The binder covers a mostly helical surface on the alpha subunit of sulfopyruvate decarboxylase from Sulfuriferula plumbiphila, where charged side chains lie beside small alanines and a tryptophan. It is an antibody Fv, and each chain is numbered sequentially rather than by an antibody scheme. All structures and binding effects here are predictions, and none has been measured.

Target sequence: MPDTMTKSMLRAGYDFFASVPCGMLSPIIRQVDITSRDRGLPHVLAPREDIALGVACGAFLAGRRPLVLMQNSGLGQSVNAIASLIKPFHLPISMVVSIRGYKGGDTEENRMMGEITKKLLDDMRVPTTILTTENVEQAVDWARAMTDTGMPCAILVTPHSLGGPSDAY

Starting binder: VH: DVQLQESGPGLVKPSQSLSLTCSVTGYSSTSGYDDSWIRQFPGNKLEWMGYIRDDGETYFNPSLKSRFSITRDTSKNQFFLKLNSVTTEDTATYYCTRTYQYRLFFLFWGQGTSVTVSS VL: DIQLTQTTSSLSASLGDRVTISCRASQDVLGLVNWYQQKPDGTVKLLIYYVFFLNSGVPSRFTASGSGRDYSLAISNLEQEDIATYFCQQKTFSKATFGGGTKLEIK

Folding the sequences together gives this model.
């Protein structure tokens, strides 16, 4: 799945990547790092999600098509960047957001963000779609289509997105 | 003002190859576009055949696999369809299209050319 | 592969009517559904892309809606020029499919 997703990102014309290292996205971030190096494309490893979004906004203004990989725990600190920069100035940044605490299957400190990640994005009117094992290429195509219309968007990555059985919950 | 026109034979015998040309006028560059072939069978069913991207990469309908190819002559602003080993089931109206890259729709359409496969 | 089904192959309506044309996908297509008009002379034109966006030059009486697997095109205040066959379509960067079409006739 990480290889398929990374190939889909390149096919969709994404040519700049900004990532915040996180456990759930590690296989995807690693594959993006390998492939971007092979293709001579920038991949910035940022210390915080709001910084990754800021770097991506700069890349977009410079003519790149950026994609940000981040964890939901950093989404709260990113509300200002989204609500006061990305949305009002029509900077259509594509995000891949891992959801720790999704439907209660995580540590206590991730519970609240797991419950509100989608709601928070909906309130900011950021279109979302959930990544599944079956829709990887389509989800990436969707993200590019959203940004071509001027909208930011988020692909949501859950524990099930990474190949867990749907019944294992 | 982008305009597309299909040309080629209207009648092809079974087992032969069908070759069609799409000529694009009103804009002189292929950069930033995807060029596609779509056909319409008797009974109105539309079938996407495939497209070629400005870097030459191609994407084909799996149902056509090794029978179908798209090529391009950028100096003439033309692209081409070749369909090998045709049967009567390849009788259709053939359309060419040109669309901005990364779009998931088909924007500019030719007028269509009718092709009959018959003995 | 994704199949698109337009269960109504033909519709008859009167001038000024509102009609709705349905399109159902075999799986969720994430709102990436487009609508085309084919006039009787064979001319094809994009009407609406990604459910919500009206192509340049298309009258606002054409609207569309839907999500998941279920999509529809609505035409308000039917005019004679709306006599056509209407197709839904979806595409990824590697594959595209069309619905079977719905022919609109004026009584």
């Amino acid at each position: 799945m990480p290889d398929t997703m990374t190939k889909s990102m390149l096919r969709a014309g994404y040519d700049f990547f900004a990532s915040v290292p996180c456990g759930m996205l590690s296989p995807i971030i690693r594959q993006v790092d390998i492939t971007s190096r092979d293709r001579g494309l920038p991949h910035v490893l940022a210390p915080r999600e709001d910084i990754a979004l800021g770097v991506a906004c700069g890349a977009f203004l410079a003519g790149r098509r950026p994609l940000v990989l981040m964890q939901n725990s950093g989404l709260g600190q990113s509300v200002n960047a989204i609500a006061s920069l990305i949305k009002p100035f029509h900077l259509p940044i594509s995000m891949v957001v891992s959801i720790r605490g999704y439907k209660g299957g995580d540590t206590e400190e991730n519970r609240m963000m797991g419950e509100i990640t989608k709601k928070l994005l909906d309130d900011m009117r950021v279109p979302t779609t959930i990544l599944t094992t079956e829709n990887v290429e389509q989800a990436v195509d969707w993200a590019r289509a959203m940004t071509d219309t001027g909208m930011p968007c988020a692909i949501l990555v859950t524990p099930h997105s990474l190949g867990g059985p749907s019944d294992a919950y | 003002d982008v305009q597309l026109q299909e040309s080629g034979p209207g009648l092809v015998k079974p087992s032969q190859s069908l070759s069609l040309t799409c000529s694009v006028t009103g804009y002189s560059s292929t950069s930033g576009y995807d060029d596609s072939w779509i056909r319409q069978f008797p009974g109105n069913k539309l079938e996407w055949m495939g497209y070629i991207r400005d870097d030459g990469e191609t994407y084909f309908n799996p149902s056509l696999k090794s029978r179908f190819s798209i090529t391009r002559d950028t100096s003439k602003n033309q692209f081409f369809l070749k369909l090998n080993s045709v049967t009567t089931e390849d009788t259709a109206t053939y359309y060419c299209t040109r669309t901005y890259q990364y779009r998931l729709f088909f924007l500019f359409w030719g007028q269509g050319t009718s092709v009959t496969v018959s003995s | 592969d994704i199949q698109l089904t337009q269960t109504t192959s033909s519709l008859s309506a009167s001038l000024g009517d509102r009609v709705t044309i349905s399109c159902r996908a075999s799986q969720d297509v994430l709102g990436l559904v487009n609508w085309y008009q084919q006039k009787p002379d064979g001319t094809v034109k994009l009407l609406i892309y990604y459910v919500f966006f009206l192509n340049s030059g298309v009258p606002s009486r054409f609207t569309a809606s839907g999500s998941g697997r279920d999509y529809s095109l609505a035409i308000s205040n039917l005019e004679q020029e709306d006599i056509a066959t209407y197709f839904c379509q979806q595409k990824t960067f590697s594959k595209a499919t069309f619905g079977g079409g719905t022919k609109l006739e004026i009584k």

At the outset, heavy-chain Tyr102 lies against the target's Ala12, Gly13 and Arg144, while heavy-chain Arg103 forms a salt bridge with target Asp148. Light-chain Leu30 and Leu32 meet the target's Trp142, and light-chain Tyr50 covers target Ala145 and Thr149. Each trial mutates the best design so far, called the parent sequence.

## Trial 1: Light-chain 53, 55 and 93

When it comes to light-chain F53H, N55Q and F93G, predicted binding stays about where it was, and the parent sequence is retained. His53 keeps the contact with target Thr149 but gives up Met151, and position 55 stays clear of the target.

Gly93 loses the phenylalanine's packing against target Arg11, Ala12, Asp141 and Arg144, yet preserves its backbone hydrogen bond to Asp141. Light-chain Leu32 now reaches Asp141 too. The ring at 93 may be less important than its many contacts suggest.

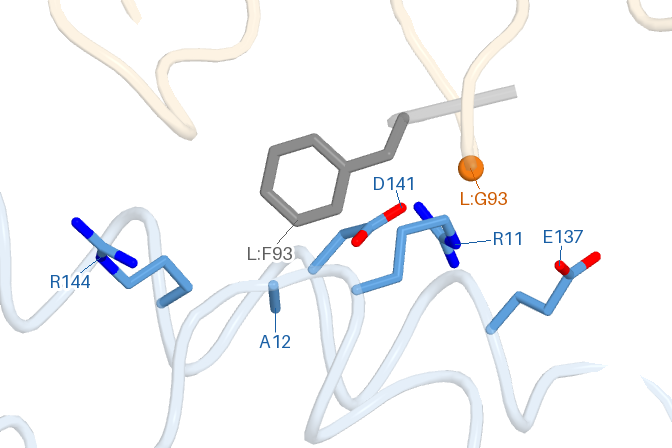
Light-chain F93G near target Arg11, Asp141 and Arg144, with the old side chain in gray, the new residue in orange and the target's residues in blue. Throughout, dashed lines are the polar contacts of just the one model drawn; only those that persist from model to model count as bonds in the text.

## Trial 2: Light-chain 28 and 30

With light-chain D28L and L30W in place, the binder is predicted to fall far short of the parent sequence. Asp28 originally makes a backbone hydrogen bond to target Gln138, and Leu30 fits against Gln138 and Trp142. The variant has no reliable docking position, so its contacts are unknown. Tryptophan may be too bulky here, though replacing the charged Asp28 could also matter.

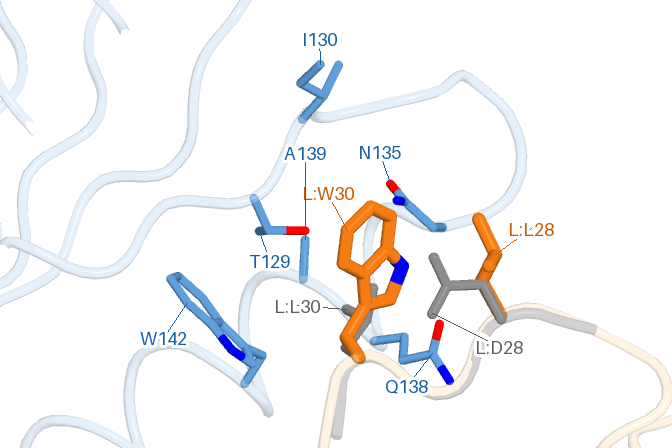
Light-chain L30W and D28L, overlaid on the earlier design's pose, near target Gln138 and Trp142.

## Trial 3: Light-chain 30 and 94

Let's talk about light-chain L30A and S94P. They badly hurt predicted binding, and the complex is again too uncertain to interpret. Alanine would remove most of the hydrophobic surface that Leu30 offers target Trp142. Ser94 only grazes target Glu137, but proline restricts the backbone right beside the hydrogen bond made by light-chain 93. Either could be responsible.

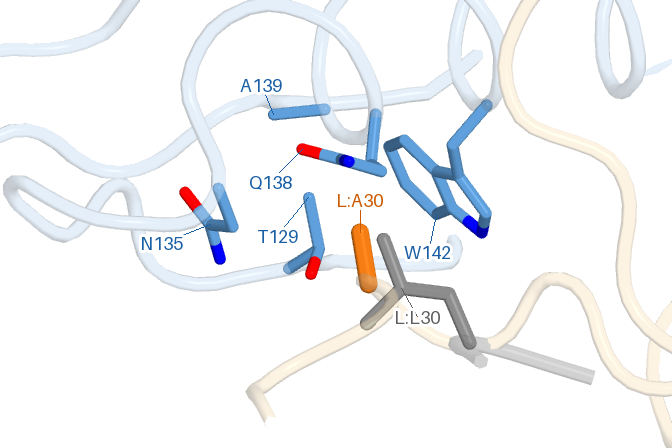
Light-chain L30A with target Gln138, Ala139 and Trp142.

## Trial 4: Heavy-chain 104, light-chain 32 and 93

For heavy-chain L104H with light-chain L32W and F93R, predicted binding gets much worse, with no dependable pose. In the parent sequence, heavy-chain Leu104 and light-chain Phe93 both lean on target Asp141, while light-chain Leu32 meets Trp142. Larger side chains might crowd this central patch, and an arginine at 93 might be repelled by the target's Arg11 and Arg144.

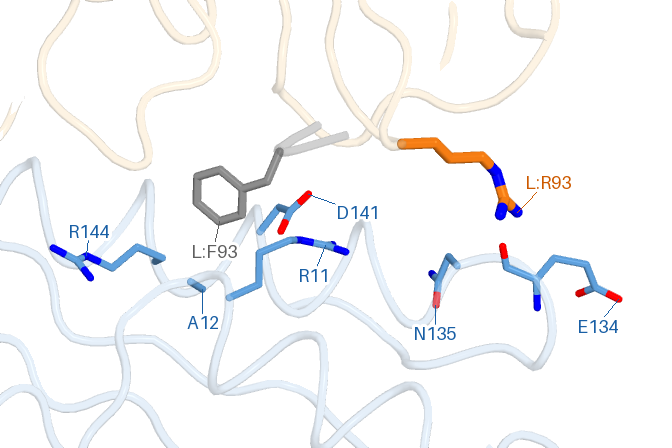
Light-chain F93R, superimposed on the earlier design's pose, with target Arg11, Asp141 and Arg144.

## Trial 5: Light-chain 30, 92 and 93

With light-chain L30F, T92S and F93H in place, the binder appears to underperform the parent sequence in the prediction. Phe30 keeps target Gln138 and Trp142 and adds Asn135. Ser92, like the threonine, only brushes the target. His93 retains Arg11 and the backbone bond to Asp141, trading its other packing for Glu137.

Trial 1 tolerates losing the ring at 93, so I suspect a poorer fit at 30, although the contacts don't establish that.

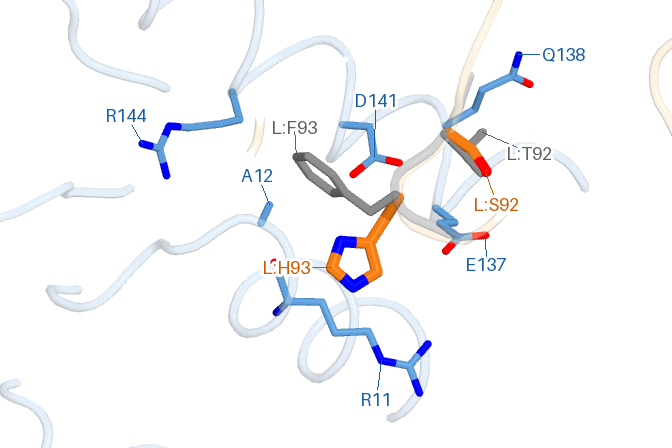
Light-chain F93H and T92S near target Arg11, Glu137, Gln138 and Asp141.

## Trial 6: Light-chain 32 and 93

Consider light-chain L32Q and F93G. Together they sharply weaken predicted binding and leave the binder's placement unresolved. Since F93G is tolerated in trial 1, suspicion falls on L32Q, or on the combination. Leucine gives target Trp142 a nonpolar partner, whereas glutamine would put a polar amide against that ring.

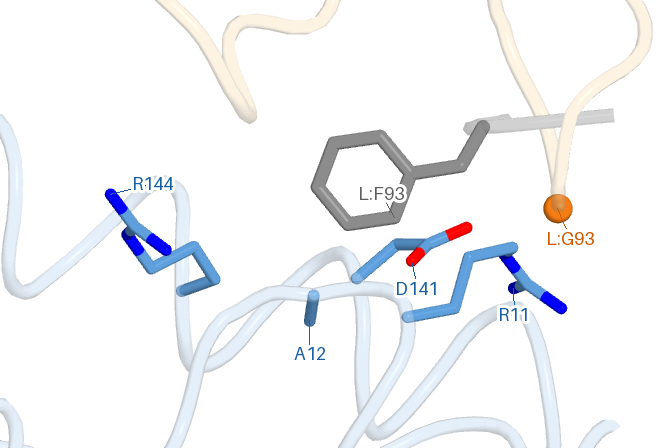
Light-chain F93G with target Arg11, Ala12, Asp141 and Arg144.

## Trial 7: Heavy-chain 59 and 101, light-chain 29 and 53

Now, when it comes to heavy-chain Y59D and Q101K with light-chain V29I and F53H, predicted binding gets better. All four pass into the new parent sequence.

Heavy-chain Asp59 replaces tyrosine packing against target Arg11 with a salt bridge, a natural match for that positive charge. Heavy-chain Lys101 just grazes target Arg144, light-chain Ile29 loses the valine's faint touch on Gln138, and light-chain His53 again keeps only Thr149.

Elsewhere, heavy-chain Tyr102 picks up target Arg11 and light-chain Leu32 picks up Asp141. Heavy-chain Arg53 loses its hydrogen bond to the Arg11 backbone, and light-chain Phe93 leaves Arg144. The salt bridge is a plausible contributor, but no variant isolates it.

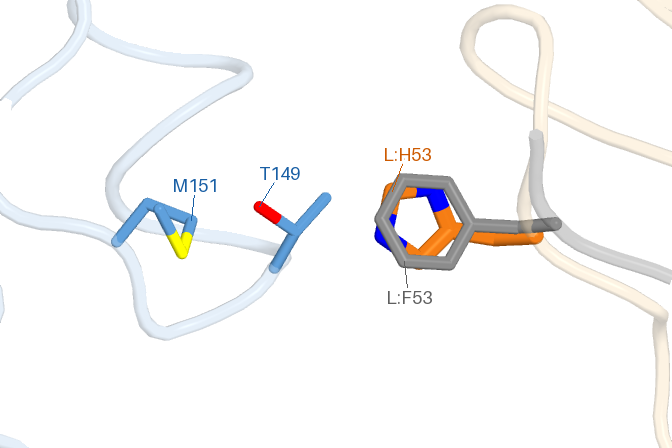
Light-chain F53H beside target Thr149 and Met151.

## Trial 8: Light-chain 30, 50, 53 and 92

With light-chain L30M, Y50E, H53Y and T92K in place, the modelled binder trails the parent sequence by a wide margin, and no trustworthy pose emerges. All four original residues touch the target: Leu30 and Thr92 around Gln138, Tyr50 and His53 around Thr149. Glutamate at 50 is one suspect, since it swaps a ring covering target Ala145 for a negative charge probably near Asp148.

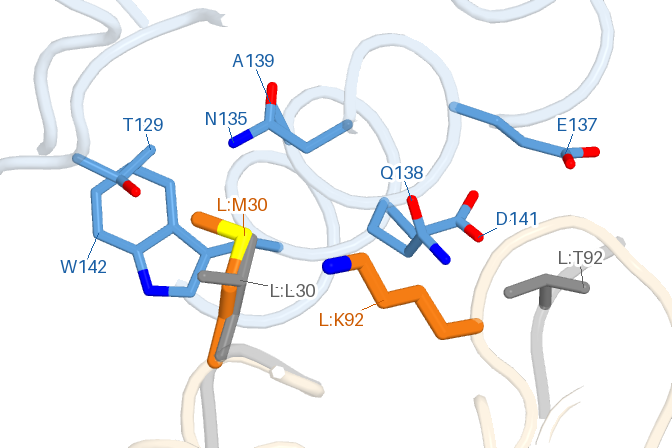
Light-chain L30M and T92K, placed on the earlier design's pose, near target Gln138, Asp141 and Trp142.

## Trial 9: Heavy-chain 102, light-chain 30, 50 and 93

Let's look at heavy-chain Y102F with light-chain L30F, Y50H and F93N. Predicted binding suffers heavily, and the docking is unreliable. Heavy-chain 102 loses its hydroxyl by target Arg11 and Arg144, light-chain 30 gains bulk by Trp142, and light-chain 50 offers Ala145 a smaller, more polar ring. Light-chain 93 also loses the ring that meets Arg11. With so much disturbed, the blame can't be assigned.

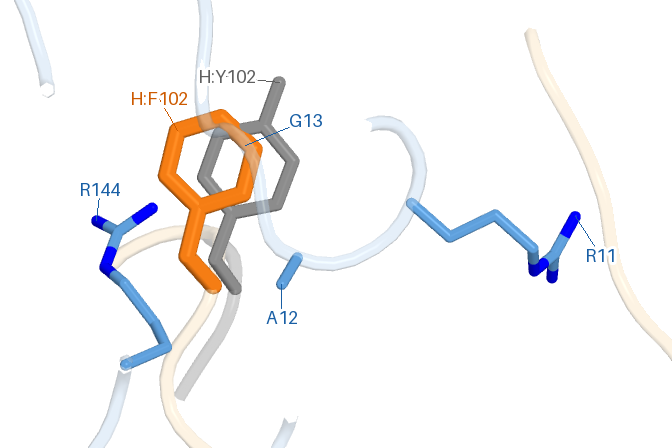
Heavy-chain Y102F, overlaid on the earlier design's pose, with target Arg11, Ala12, Gly13 and Arg144.

## Trial 10: Heavy-chain 51, light-chain 30 and 50

As for heavy-chain Y51T with light-chain L30M and Y50V, predicted binding gets worse. Light-chain Met30 keeps target Gln138 and Trp142 while extending to Thr129 and Ala139, and light-chain Val50 still meets Ala145 and Thr149. Heavy-chain 51 has no lasting target contact in either form.

The contacts don't explain the decline. Valine may cover less surface than tyrosine, or heavy-chain Tyr51 may support neighbouring loops.

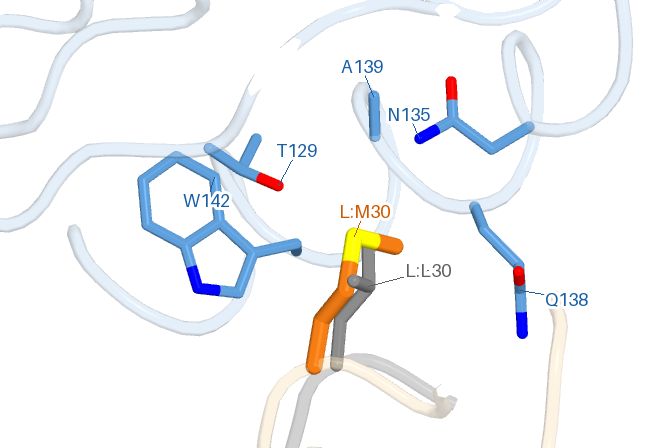
Light-chain L30M with target Thr129, Gln138, Ala139 and Trp142.

## Trial 11: Heavy-chain 51 and 57, light-chain 27 and 94

With heavy-chain Y51Q and E57Y and light-chain Q27N and S94R in place, the binder is expected to bind less well than the parent sequence. Heavy-chain Gln51 stays off the target, heavy-chain Tyr57 skims target Arg11, and light-chain Asn27 loses a marginal contact with Gln138.

Light-chain Arg94, unlike the serine, presses against target Arg11, and heavy-chain Arg53 is now close to it too. Heavy-chain Tyr102 loses Arg11, while light-chain Phe93 regains Arg144. Gathering positive charges around an arginine, while removing a glutamate, probably costs binding.

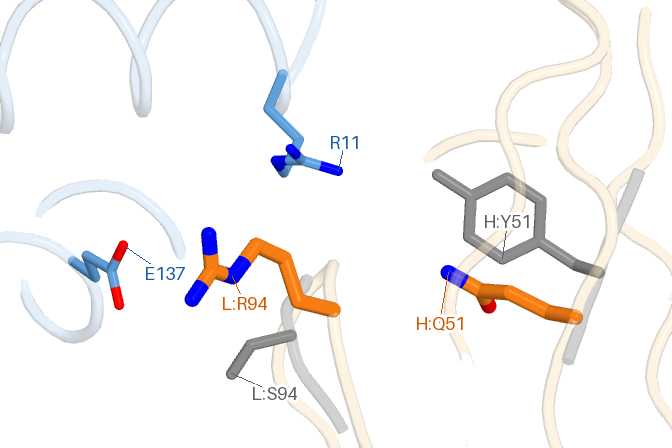
Light-chain S94R and heavy-chain Y51Q, shown with target Arg11 and Glu137.

## Trial 12: Light-chain 51 and 52

Let's talk about light-chain V51L and F52N. They help predicted binding, and both join the parent sequence. Neither position holds a steady target contact before or after, although light-chain Phe93 shifts from target Arg11 to Gln138. The effect may be indirect, through the loop carrying light-chain Tyr50 and His53, but the contacts give no clear answer.

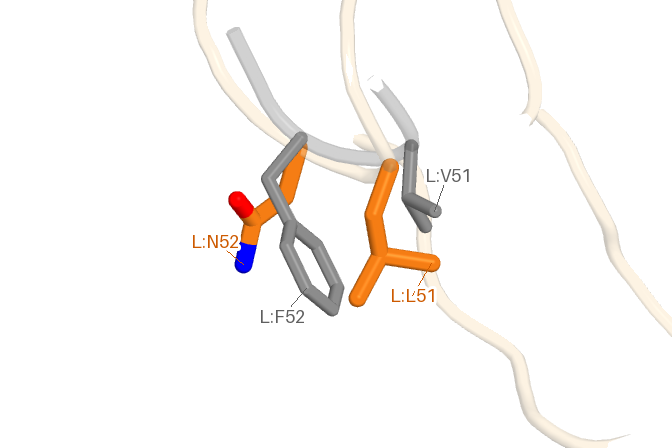
Light-chain V51L and F52N, with no target residue near enough to draw.

## Trial 13: Heavy-chain 102 and 103, light-chain 93

When it comes to heavy-chain Y102L and R103I with light-chain F93Y, predicted binding drops steeply. Heavy-chain Leu102 holds only target Arg144, leaving Arg11, Ala12 and Gly13. Heavy-chain Ile103 removes a like-charge approach to Arg144 but forfeits the salt bridge to Asp148.

Light-chain Tyr93 moves from target Glu137 and Gln138 to Arg11, with a backbone bond to Asp141. Light-chain Tyr50 gains packing and a hydrogen bond at Asp148, while light-chain Thr92 loses Gln138. The gains apparently cannot replace the broad ring and the charge pair.

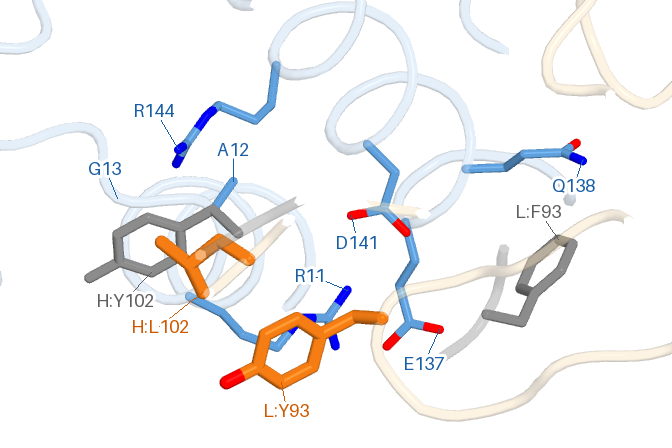
Heavy-chain Y102L and light-chain F93Y near target Arg11, Ala12, Gly13, Asp141 and Arg144.

## Trial 14: Heavy-chain 30 and 100, light-chain 93

With heavy-chain T30A and Y100K and light-chain F93G in place, the binder is predicted to outbind the parent sequence, and all three are kept. Neither heavy-chain position steadily touches the target, before or after. Light-chain Gly93 gives up packing on target Glu137 and Gln138 and makes the backbone hydrogen bond to Asp141, while light-chain Asp28 loses its bond to Gln138.

Glycine may let the backbone settle against the helix. Still, F93G also appears in neutral and much weaker variants, so it can't take sole credit.

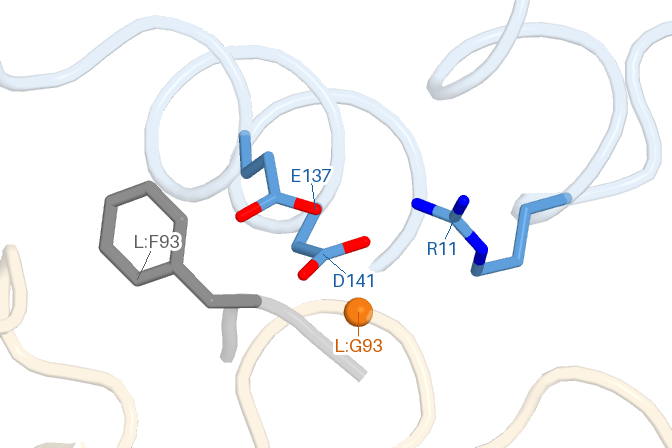
Light-chain F93G, with the old binder overlaid on the new pose, near target Arg11, Glu137 and Asp141.

## What the predictions favor

The best design comes from trial 14, with a confidently modelled interface and far better predicted binding than the start. It carries heavy-chain T30A, Y59D, Y100K and Q101K, plus light-chain V29I, V51L, F52N, F53H and F93G.

Final binder: VH: DVQLQESGPGLVKPSQSLSLTCSVTGYSSASGYDDSWIRQFPGNKLEWMGYIRDDGETDFNPSLKSRFSITRDTSKNQFFLKLNSVTTEDTATYYCTRTKKYRLFFLFWGQGTSVTVSS VL: DIQLTQTTSSLSASLGDRVTISCRASQDILGLVNWYQQKPDGTVKLLIYYLNHLNSGVPSRFTASGSGRDYSLAISNLEQEDIATYFCQQKTGSKATFGGGTKLEIK

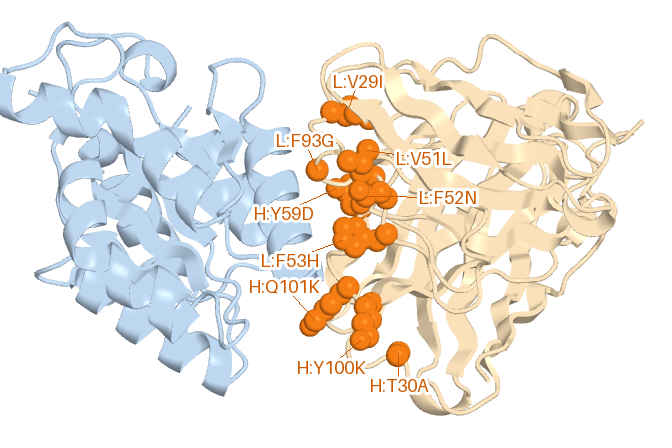
The whole final complex, with the target in pale blue, the binder in pale orange and side chains that differ from the start as orange spheres.

Because mutations come in groups, these preferences are inferences. The predictions favor leucines at light-chain 30 and 32 against target Trp142, and at heavy-chain 104 against Asp141. They favor tyrosine at heavy-chain 102 across target Ala12, Gly13 and Arg144, tyrosine at light-chain 50 over Ala145 and Thr149, and arginine at heavy-chain 103 to pair with Asp148.

Light-chain 93 can be as small as glycine, with its backbone bonding to target Asp141. Light-chain Thr92 rests on Gln138, and histidine suffices at light-chain 53 beside Thr149. Aspartate at heavy-chain 59 suits target Arg11, though that salt bridge is not among the final model's main contacts.

The predictions argue against adding positive charge near target Arg11, replacing the two interface tyrosines, or exchanging the leucines at Trp142 for larger, smaller or more polar residues. Extra contacts alone are no guarantee of better predicted binding.